The target is the 14 kDa phosphohistidine phosphatase of bony vertebrates. Its site combines strand surfaces, part of a helix and neighboring loops.

Target sequence: MSALESVAEVQIDPDGVFKYILLSVTAGKSEQHRVIVRGTKSAEYHNHIFEKVNPEIQALGLECKCLGGGKIEHNSKDKKIRIFGESTGYGKADHSVAAEKLKKAYSDYEVTWSDDKK

Starting antibody Fv: VH: EVQLVQSGAEVKKPGESLKISCKGSGYSITKDYVGWVRQMPGKGLEWMGDIYIEVNLKTYSEKFKVQVTISADKSISTAYLQWSSLKASDTAMYYCARTKDSPNEYGRQQYAYWGQGTLVTVSS VL: DIVMTQTPLSLSVTPGQPASISCRSSQSLVDENGTNLLHWYLQKPGQSPQLLIYKASNRASGVPDRFSGSGSGTDFTLKISRVEAEDVGVYYCSQALFNLLTFGQGTKVEIK

A model of the two together, with the target as the first chain:
Amino acid sequence: MSALESVAEVQIDPDGVFKYILLSVTAGKSEQHRVIVRGTKSAEYHNHIFEKVNPEIQALGLECKCLGGGKIEHNSKDKKIRIFGESTGYGKADHSVAAEKLKKAYSDYEVTWSDDKK
Amino acid sequence: EVQLVQSGAEVKKPGESLKISCKGSGYSITKDYVGWVRQMPGKGLEWMGDIYIEVNLKTYSEKFKVQVTISADKSISTAYLQWSSLKASDTAMYYCARTKDSPNEYGRQQYAYWGQGTLVTVSS
Amino acid sequence: DIVMTQTPLSLSVTPGQPASISCRSSQSLVDENGTNLLHWYLQKPGQSPQLLIYKASNRASGVPDRFSGSGSGTDFTLKISRVEAEDVGVYYCSQALFNLLTFGQGTKVEIK
Repeated sequence: MSALESVAEVQIDPDGVFKYILLSVTAGKSEQHRVIVRGTKSAEYHNHIFEKVNPEIQALGLECKCLGGGKIEHNSKDKKIRIFGESTGYGKADHSVAAEKLKKAYSDYEVTWSDDKK
Repeated sequence: EVQLVQSGAEVKKPGESLKISCKGSGYSITKDYVGWVRQMPGKGLEWMGDIYIEVNLKTYSEKFKVQVTISADKSISTAYLQWSSLKASDTAMYYCARTKDSPNEYGRQQYAYWGQGTLVTVSS
Repeated sequence: DIVMTQTPLSLSVTPGQPASISCRSSQSLVDENGTNLLHWYLQKPGQSPQLLIYKASNRASGVPDRFSGSGSGTDFTLKISRVEAEDVGVYYCSQALFNLLTFGQGTKVEIK
């Protein structure tokens, strides 16, 4: 299993409304890449998520770039995830990409997205 | 030192299609955000949009999203700006640009590197 | 859309004298991180634009100390402490909030 393949496609906190970012992860000179989702309640702003994730990715000999941000509302009781919003510094992520990955990871959930700010 | 090289000047008629290009001199731009900026004759700068070639991620200015197509060919590390049907009002200088080297890319439209420009003239 | 308004639109300066250009935005350019996403460019005659100042006050690589940027929120200023002949051209401010860039209309600086 390559270092790139070992990177989890989705890591988000349980229940709540929190910031998320999309990242592109690449292996040096490789043409291979992965797009990953990262979200956490502890992030005061979207750059905090990047600052946490980047060292973890670099420790694997990989590099990453932020592709945009937004918010996730995670409701495990109702099995619903809603993706929306944007980042002032990173711009709006493609929420449809995040939704596809979250639906794969949370296959029994209703996953929706919107280009709305709220 | 780092240079973006654009395709040459174009003289076209209304209704014709066009694709102009932008490429890094001696390096690959696939892991850069590449922006496009229009300057109409005697006018100021207008941002059109950008692309992150590695994953084909595009962002358009609302004004330009229905007027042009931003695209890329990852295999030759080249970004493109395209029109399906040119109008006389498309006559302008078009620049490509990229941000400062930064892994974070926070506020990425700090364009430190610019191409030489491609003059597009559309006249009947 | 965020509107960027520059004043003056034209400035004629005696060599060696200071110059000051104002840029005002229709809304605050402070991002969630507290950073002013405001940049300054110079386009010399017949040339591509070049970055002068990023994030309101940081000089880009190779930009002389006589250029400085200041301001926060909606009001920003570019100052040239001593104008030289090579400083002629059009100066543009720009904002990058939400990674959606808009430029000011430009300020033409010339030597009288």

Binder residues are marked HC (heavy chain) or LC (light chain), and numbering runs sequentially along each chain. All structures and effects on binding described here come from prediction, not measurement. Each round makes one or more swaps in the template, the best design so far, which changes only when a variant comes out ahead.

Round 1 tests HC K31H. This CDR-H1 lysine touches target Thr26, forms a salt bridge with Glu63 and hydrogen-bonds to the Gly28 backbone, while its own backbone bonds to Lys65. The variant comes out level with the template in the prediction. Histidine keeps only the backbone bond, which suggests that the lysine side chain adds little net benefit.

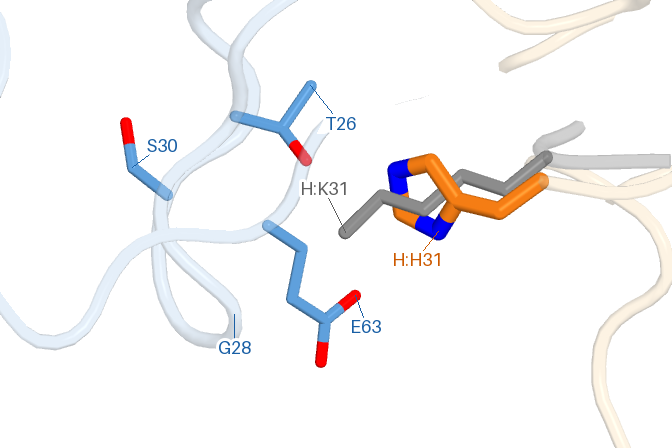
HC K31H, with the old side chain in gray, the new one in orange, and target Thr26, Gly28, Ser30 and Glu63 in blue. The close-ups each come from a single predicted structure, whose polar contacts are dashed; the discussion ignores those that don't recur across predictions.

Round 2 pairs HC Y52D with HC Y106N. The first tyrosine rests against target Lys65 and Leu67, the second against Asn47, Gly89 and Tyr90. The pair underperforms in silico. HC Asp52 and HC Glu54 form salt bridges with target Lys65, while HC Asn106 reaches only Gly89. The added charge pairing may not repay the lost aromatic packing, though this round cannot separate the swaps.

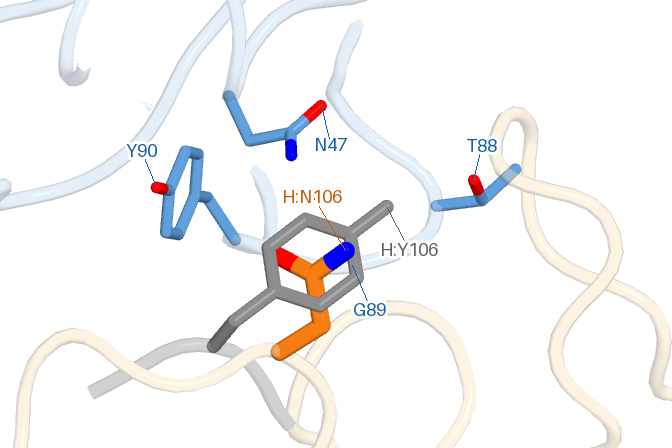
HC Y106N beside target Asn47, Thr88, Gly89 and Tyr90.

Round 3 combines HC K31E with LC E32A. The lysine contacts target Thr26, Gly28, Glu63 and Lys65; the glutamate lies against Tyr45 and His46 and hydrogen-bonds to His46 and Thr88. This design comes out far behind in the prediction. It cannot be placed reliably on the target, so its contacts are unknown. Repulsion from target Glu63 and loss of the His46 bonds are both plausible causes.

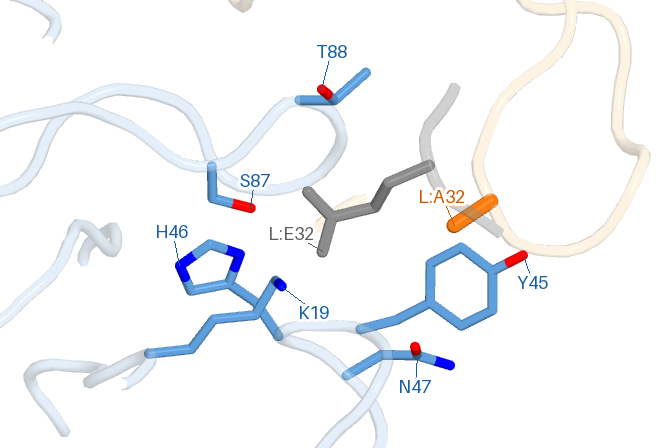
LC E32A with target Tyr45, His46, Thr88 and nearby residues.

In round 4, the swaps are HC Y106T and LC F98N. The tyrosine meets target Asn47, Gly89 and Tyr90, while the phenylalanine covers Glu86, Ser87 and Thr88 and shares a backbone hydrogen bond with Thr88. The prediction puts the variant behind the template. HC Thr106 loses target Asn47, and LC Asn98 retains only Thr88, backbone bond included. Neighboring LC residues gain contacts, but these apparently do not replace the rings' broad surfaces.

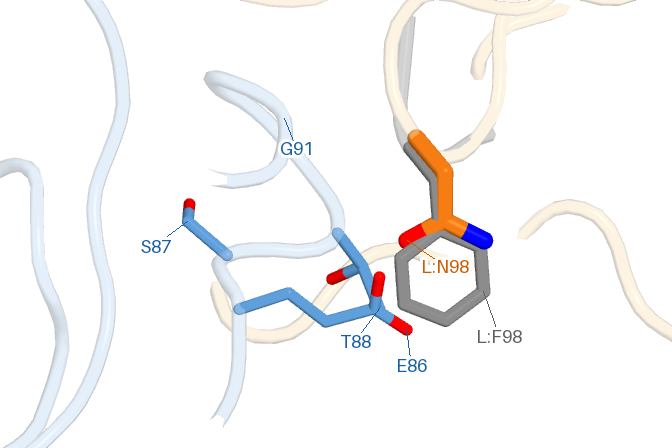
LC F98N against target Glu86, Ser87, Thr88 and Gly91.

Round 5 makes HC Y52D alone, replacing the ring that lies on target Lys65 and Leu67. It underperforms by a wide margin in silico. HC Asp52 and HC Glu54 again pair with target Lys65, but the aspartate does not reach Leu67. This strand probably favors a ring over its leucine and the nonpolar stem of its lysine. The contacts do not clearly explain why the loss is milder alongside HC Y106N in round 2.

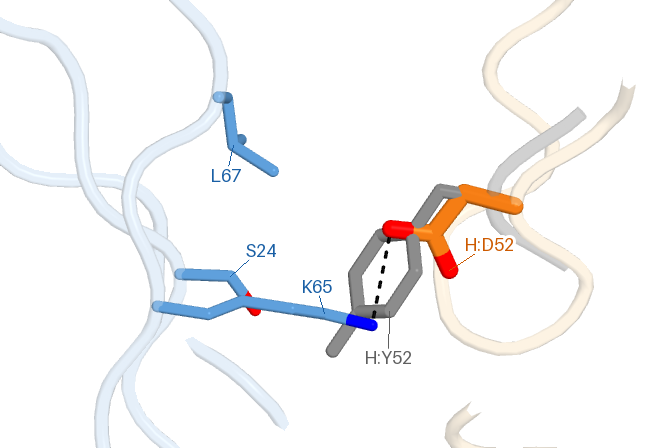
HC Y52D near target Ser24, Lys65 and Leu67.

Round 6 introduces HC K31Q and HC Y106Q, at the lysine that pairs with target Glu63 and the tyrosine that spans Asn47, Gly89 and Tyr90. In silico, the result roughly matches the template. HC Gln31 touches and hydrogen-bonds to target Thr26, and HC Gln106 preserves the tyrosine's partners. Reach may matter more than aromaticity at HC 106, since the shorter asparagine and threonine both miss target Asn47.

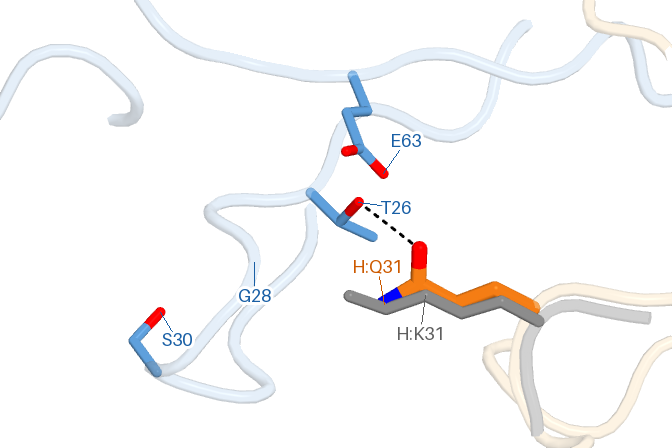
HC K31Q with target Thr26, Gly28, Ser30 and Glu63.

Round 7 brings together HC E54Y and HC S102P. The glutamate sits against target Thr26 and His33, and the serine only grazes Lys65. The design comes out behind in the prediction. HC Tyr54 keeps the packing and adds hydrogen bonds to the target backbone at Ser30, Glu31 and Gln32, while HC Pro102 makes no lasting contact. These contacts do not account for the loss; proline may constrain CDR-H3 unfavorably, but neither swap is tested alone.

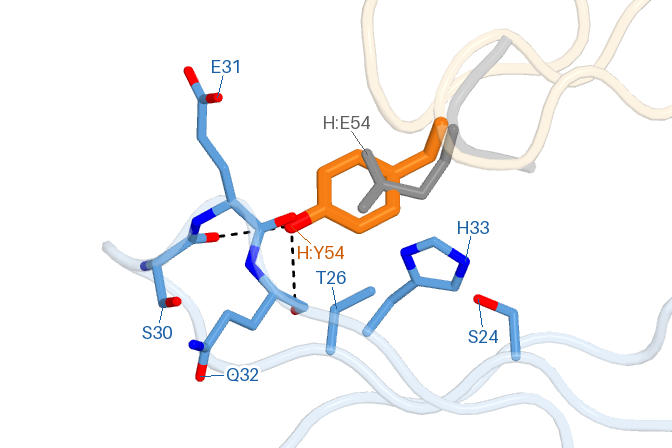
HC E54Y beside target Thr26 and the stretch from Ser30 to His33.

Round 8 tries HC N104S, where the asparagine leans on target Phe50 and hydrogen-bonds to Tyr90. The prediction is essentially unchanged. Serine still touches Phe50 and bonds to Tyr90 through its own backbone, so a smaller polar residue seems sufficient.

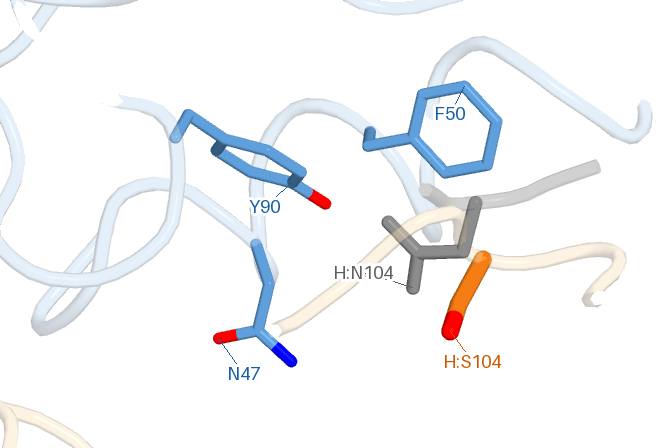
HC N104S among target Asn47, Phe50 and Tyr90.

The swap in round 9 is LC A96Y, at a CDR-L3 alanine that just brushes target Thr88. The variant underperforms heavily in silico, and no dependable bound arrangement emerges. A large ring may crowd the surrounding binder loops, although there are no contacts to confirm this.

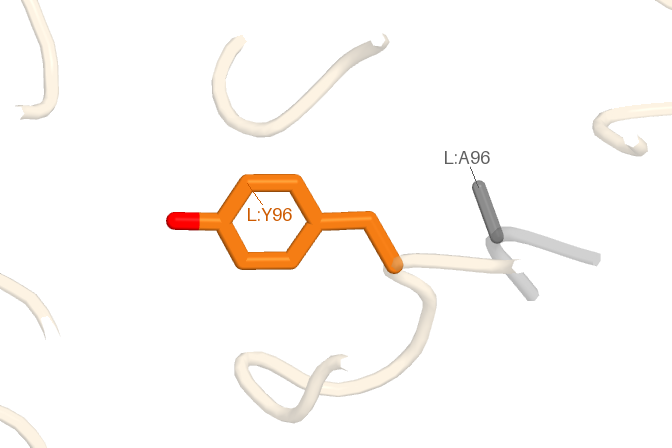
LC A96Y, with no target residue near enough to be drawn.

Round 10 tests HC E54L, replacing the CDR-H2 glutamate next to target Thr26 and His33. It outperforms the starting design in silico and becomes the template. Leucine rests on His33, and HC Tyr52 gains packing and a hydrogen bond with target Ser24, although HC Lys74 loses its bond to the target Glu31 backbone. An uncharged, moderately sized side chain plausibly suits the histidine ring and nearby acidic residue, and may let HC Tyr52 settle closer.

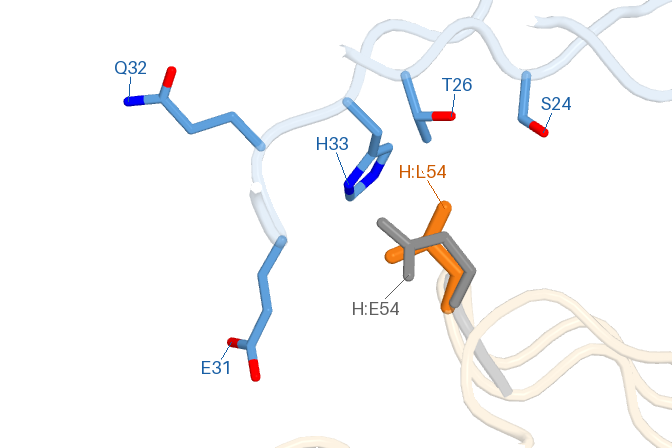
HC E54L with target Ser24, Thr26, Glu31 and His33.

Round 11 adds HC Y52Q and HC P103W to this template. The tyrosine now engages target Ser24, Lys65 and Leu67, whereas the proline only skims Phe50 and Cys64. The combination falls behind in the prediction. HC Gln52 scarcely reaches the strand, HC Trp103 finds no stable partner, and CDR-H3 loses hydrogen bonds to target Asn47 and Gly89. Loss of the tyrosine ring and a change in loop shape could both contribute.

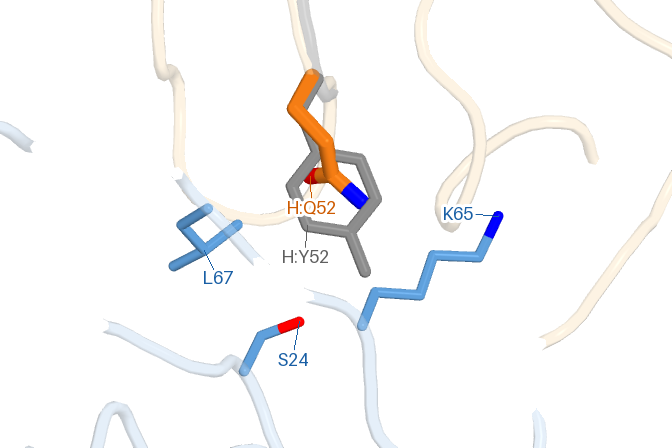
HC Y52Q facing target Ser24, Lys65 and Leu67.

Round 12 combines LC N33F and LC F98A. The asparagine touches target Tyr45, and the phenylalanine lies along Glu86 to Thr88. Together the swaps underperform in silico. LC Phe33 spreads across target Tyr45, His46, Asn47, Gly89 and Tyr90, but LC Ala98 keeps only the backbone bond to Thr88. HC Tyr33, Leu57 and Asn104 also lose contacts, suggesting that the binder shifts and that the new ring does not make up for the one removed.

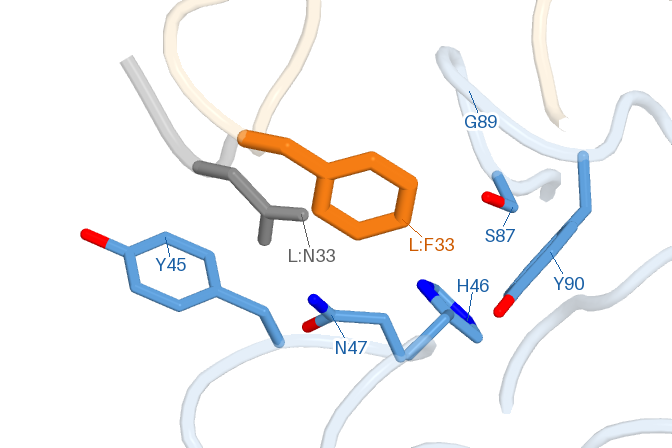
LC N33F near target Tyr45, His46, Asn47, Gly89 and Tyr90.

In round 13, LC D31N accompanies LC F98T. Both original residues contact target Thr88, and the phenylalanine also covers Glu86 and Ser87. The prediction leaves this design far behind, without a trustworthy placement on the target. Losing the ring would fit the other results at LC 98, but a contribution from LC Asn31 cannot be excluded.

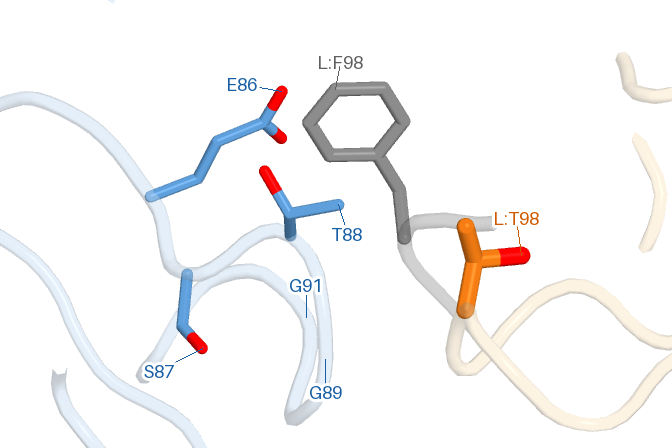
LC F98T alongside target Glu86, Ser87, Thr88, Gly89 and Gly91.

Round 14 makes HC L54R and LC E32D. The leucine rests on target His33, while the glutamate touches Tyr45 and His46 and bonds to His46 and Thr88. The variant underperforms the template in silico. HC Arg54 gains a hydrogen bond to target Thr26 and a salt bridge with Glu31, but leaves His33, and HC Tyr52 loses its Ser24 bond. The shorter LC Asp32 still bonds to the target His46 side chain but gives up the packing and backbone bond there. Either loss of fit might outweigh the new salt bridge.

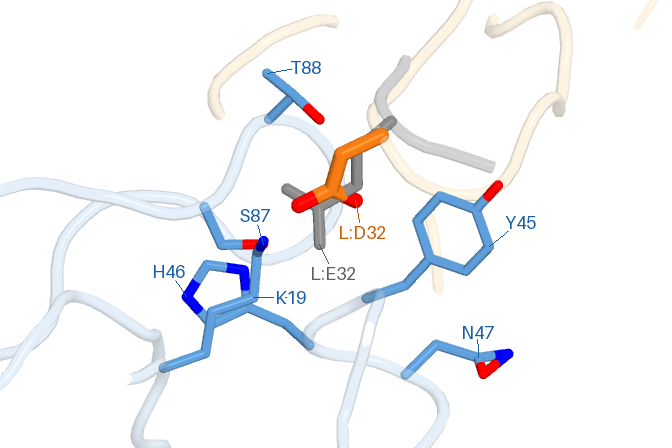
LC E32D with target Tyr45, His46, Thr88 and their neighbors.

Round 15 pairs the reversion HC L54E with HC K100S. The leucine contacts target His33, and the lysine has no consistent target partner. This pair comes out behind in the prediction. HC Glu54 and HC Lys74 recover their starting contacts, HC Tyr52 loses its bond to target Ser24, and HC Ser100 stays unengaged. Because this mirrors round 10, the returning glutamate is the likelier cause.

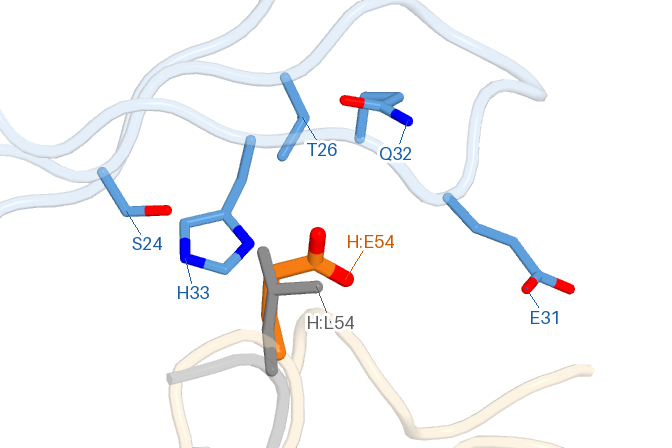
HC L54E beside target Ser24, Thr26, Glu31 and His33.

Round 16 introduces LC D31A and LC A96S. The aspartate sits against target Thr88, which the alanine touches only lightly. The design comes out ahead in the prediction, and both swaps enter the template. LC Ala31 and LC Ser96 each merely graze Thr88, so the contacts do not explain the gain. Removing a charge beside LC Glu32 could help, as could a small hydroxyl supporting CDR-L3, but neither swap can be credited alone.

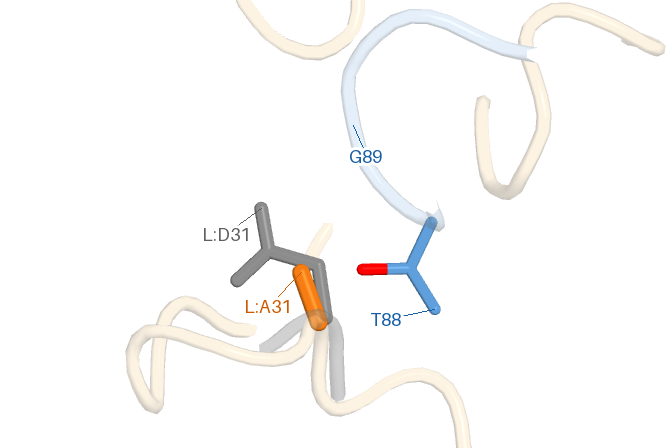
LC D31A next to target Thr88 and Gly89.

The best design overall carries HC E54L, LC D31A and LC A96S. It far outperforms the starting antibody in silico, and its interface is predicted with confidence.

Final sequence: VH: EVQLVQSGAEVKKPGESLKISCKGSGYSITKDYVGWVRQMPGKGLEWMGDIYILVNLKTYSEKFKVQVTISADKSISTAYLQWSSLKASDTAMYYCARTKDSPNEYGRQQYAYWGQGTLVTVSS VL: DIVMTQTPLSLSVTPGQPASISCRSSQSLVAENGTNLLHWYLQKPGQSPQLLIYKASNRASGVPDRFSGSGSGTDFTLKISRVEAEDVGVYYCSQSLFNLLTFGQGTKVEIK

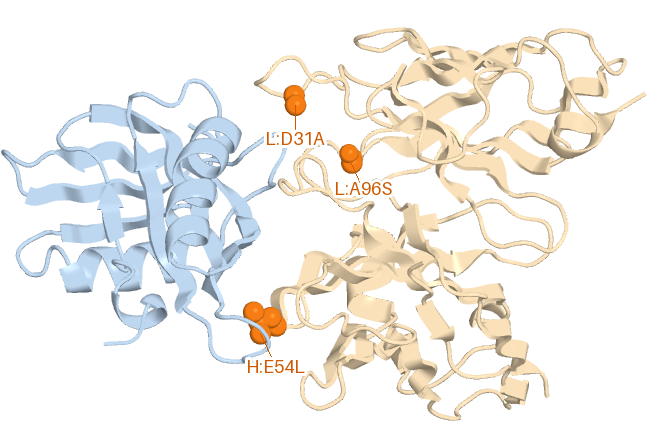
The whole final complex, with the target in pale blue, the binder in pale orange and the side chains changed from the start as orange spheres.

The predictions favor a binder that covers the target's strands with aromatic and aliphatic side chains. The clearest case is HC Tyr52 over target Ser24, Lys65 and Leu67, supported by HC Leu54 on His33 and the nonpolar HC Val55 and Leu57. Along the target loop from Glu86 to Tyr90, they favor keeping the ring of LC Phe98, a long side chain at HC 106 and the backbone bonds to Thr88 and Gly89, with LC Glu32 reaching target His46 nearby. Those preferences rest on combined swaps and are less certain.

Small, uncharged residues fare best at LC 31 and LC 96, while HC 31 tolerates histidine or glutamine and HC 104 tolerates serine. The predictions argue against acidic residues at HC 52 and HC 54, bulk at LC 96 and, more tentatively, adding or removing proline in CDR-H3. Where a design trades existing packing for a new salt bridge, they favor the packing.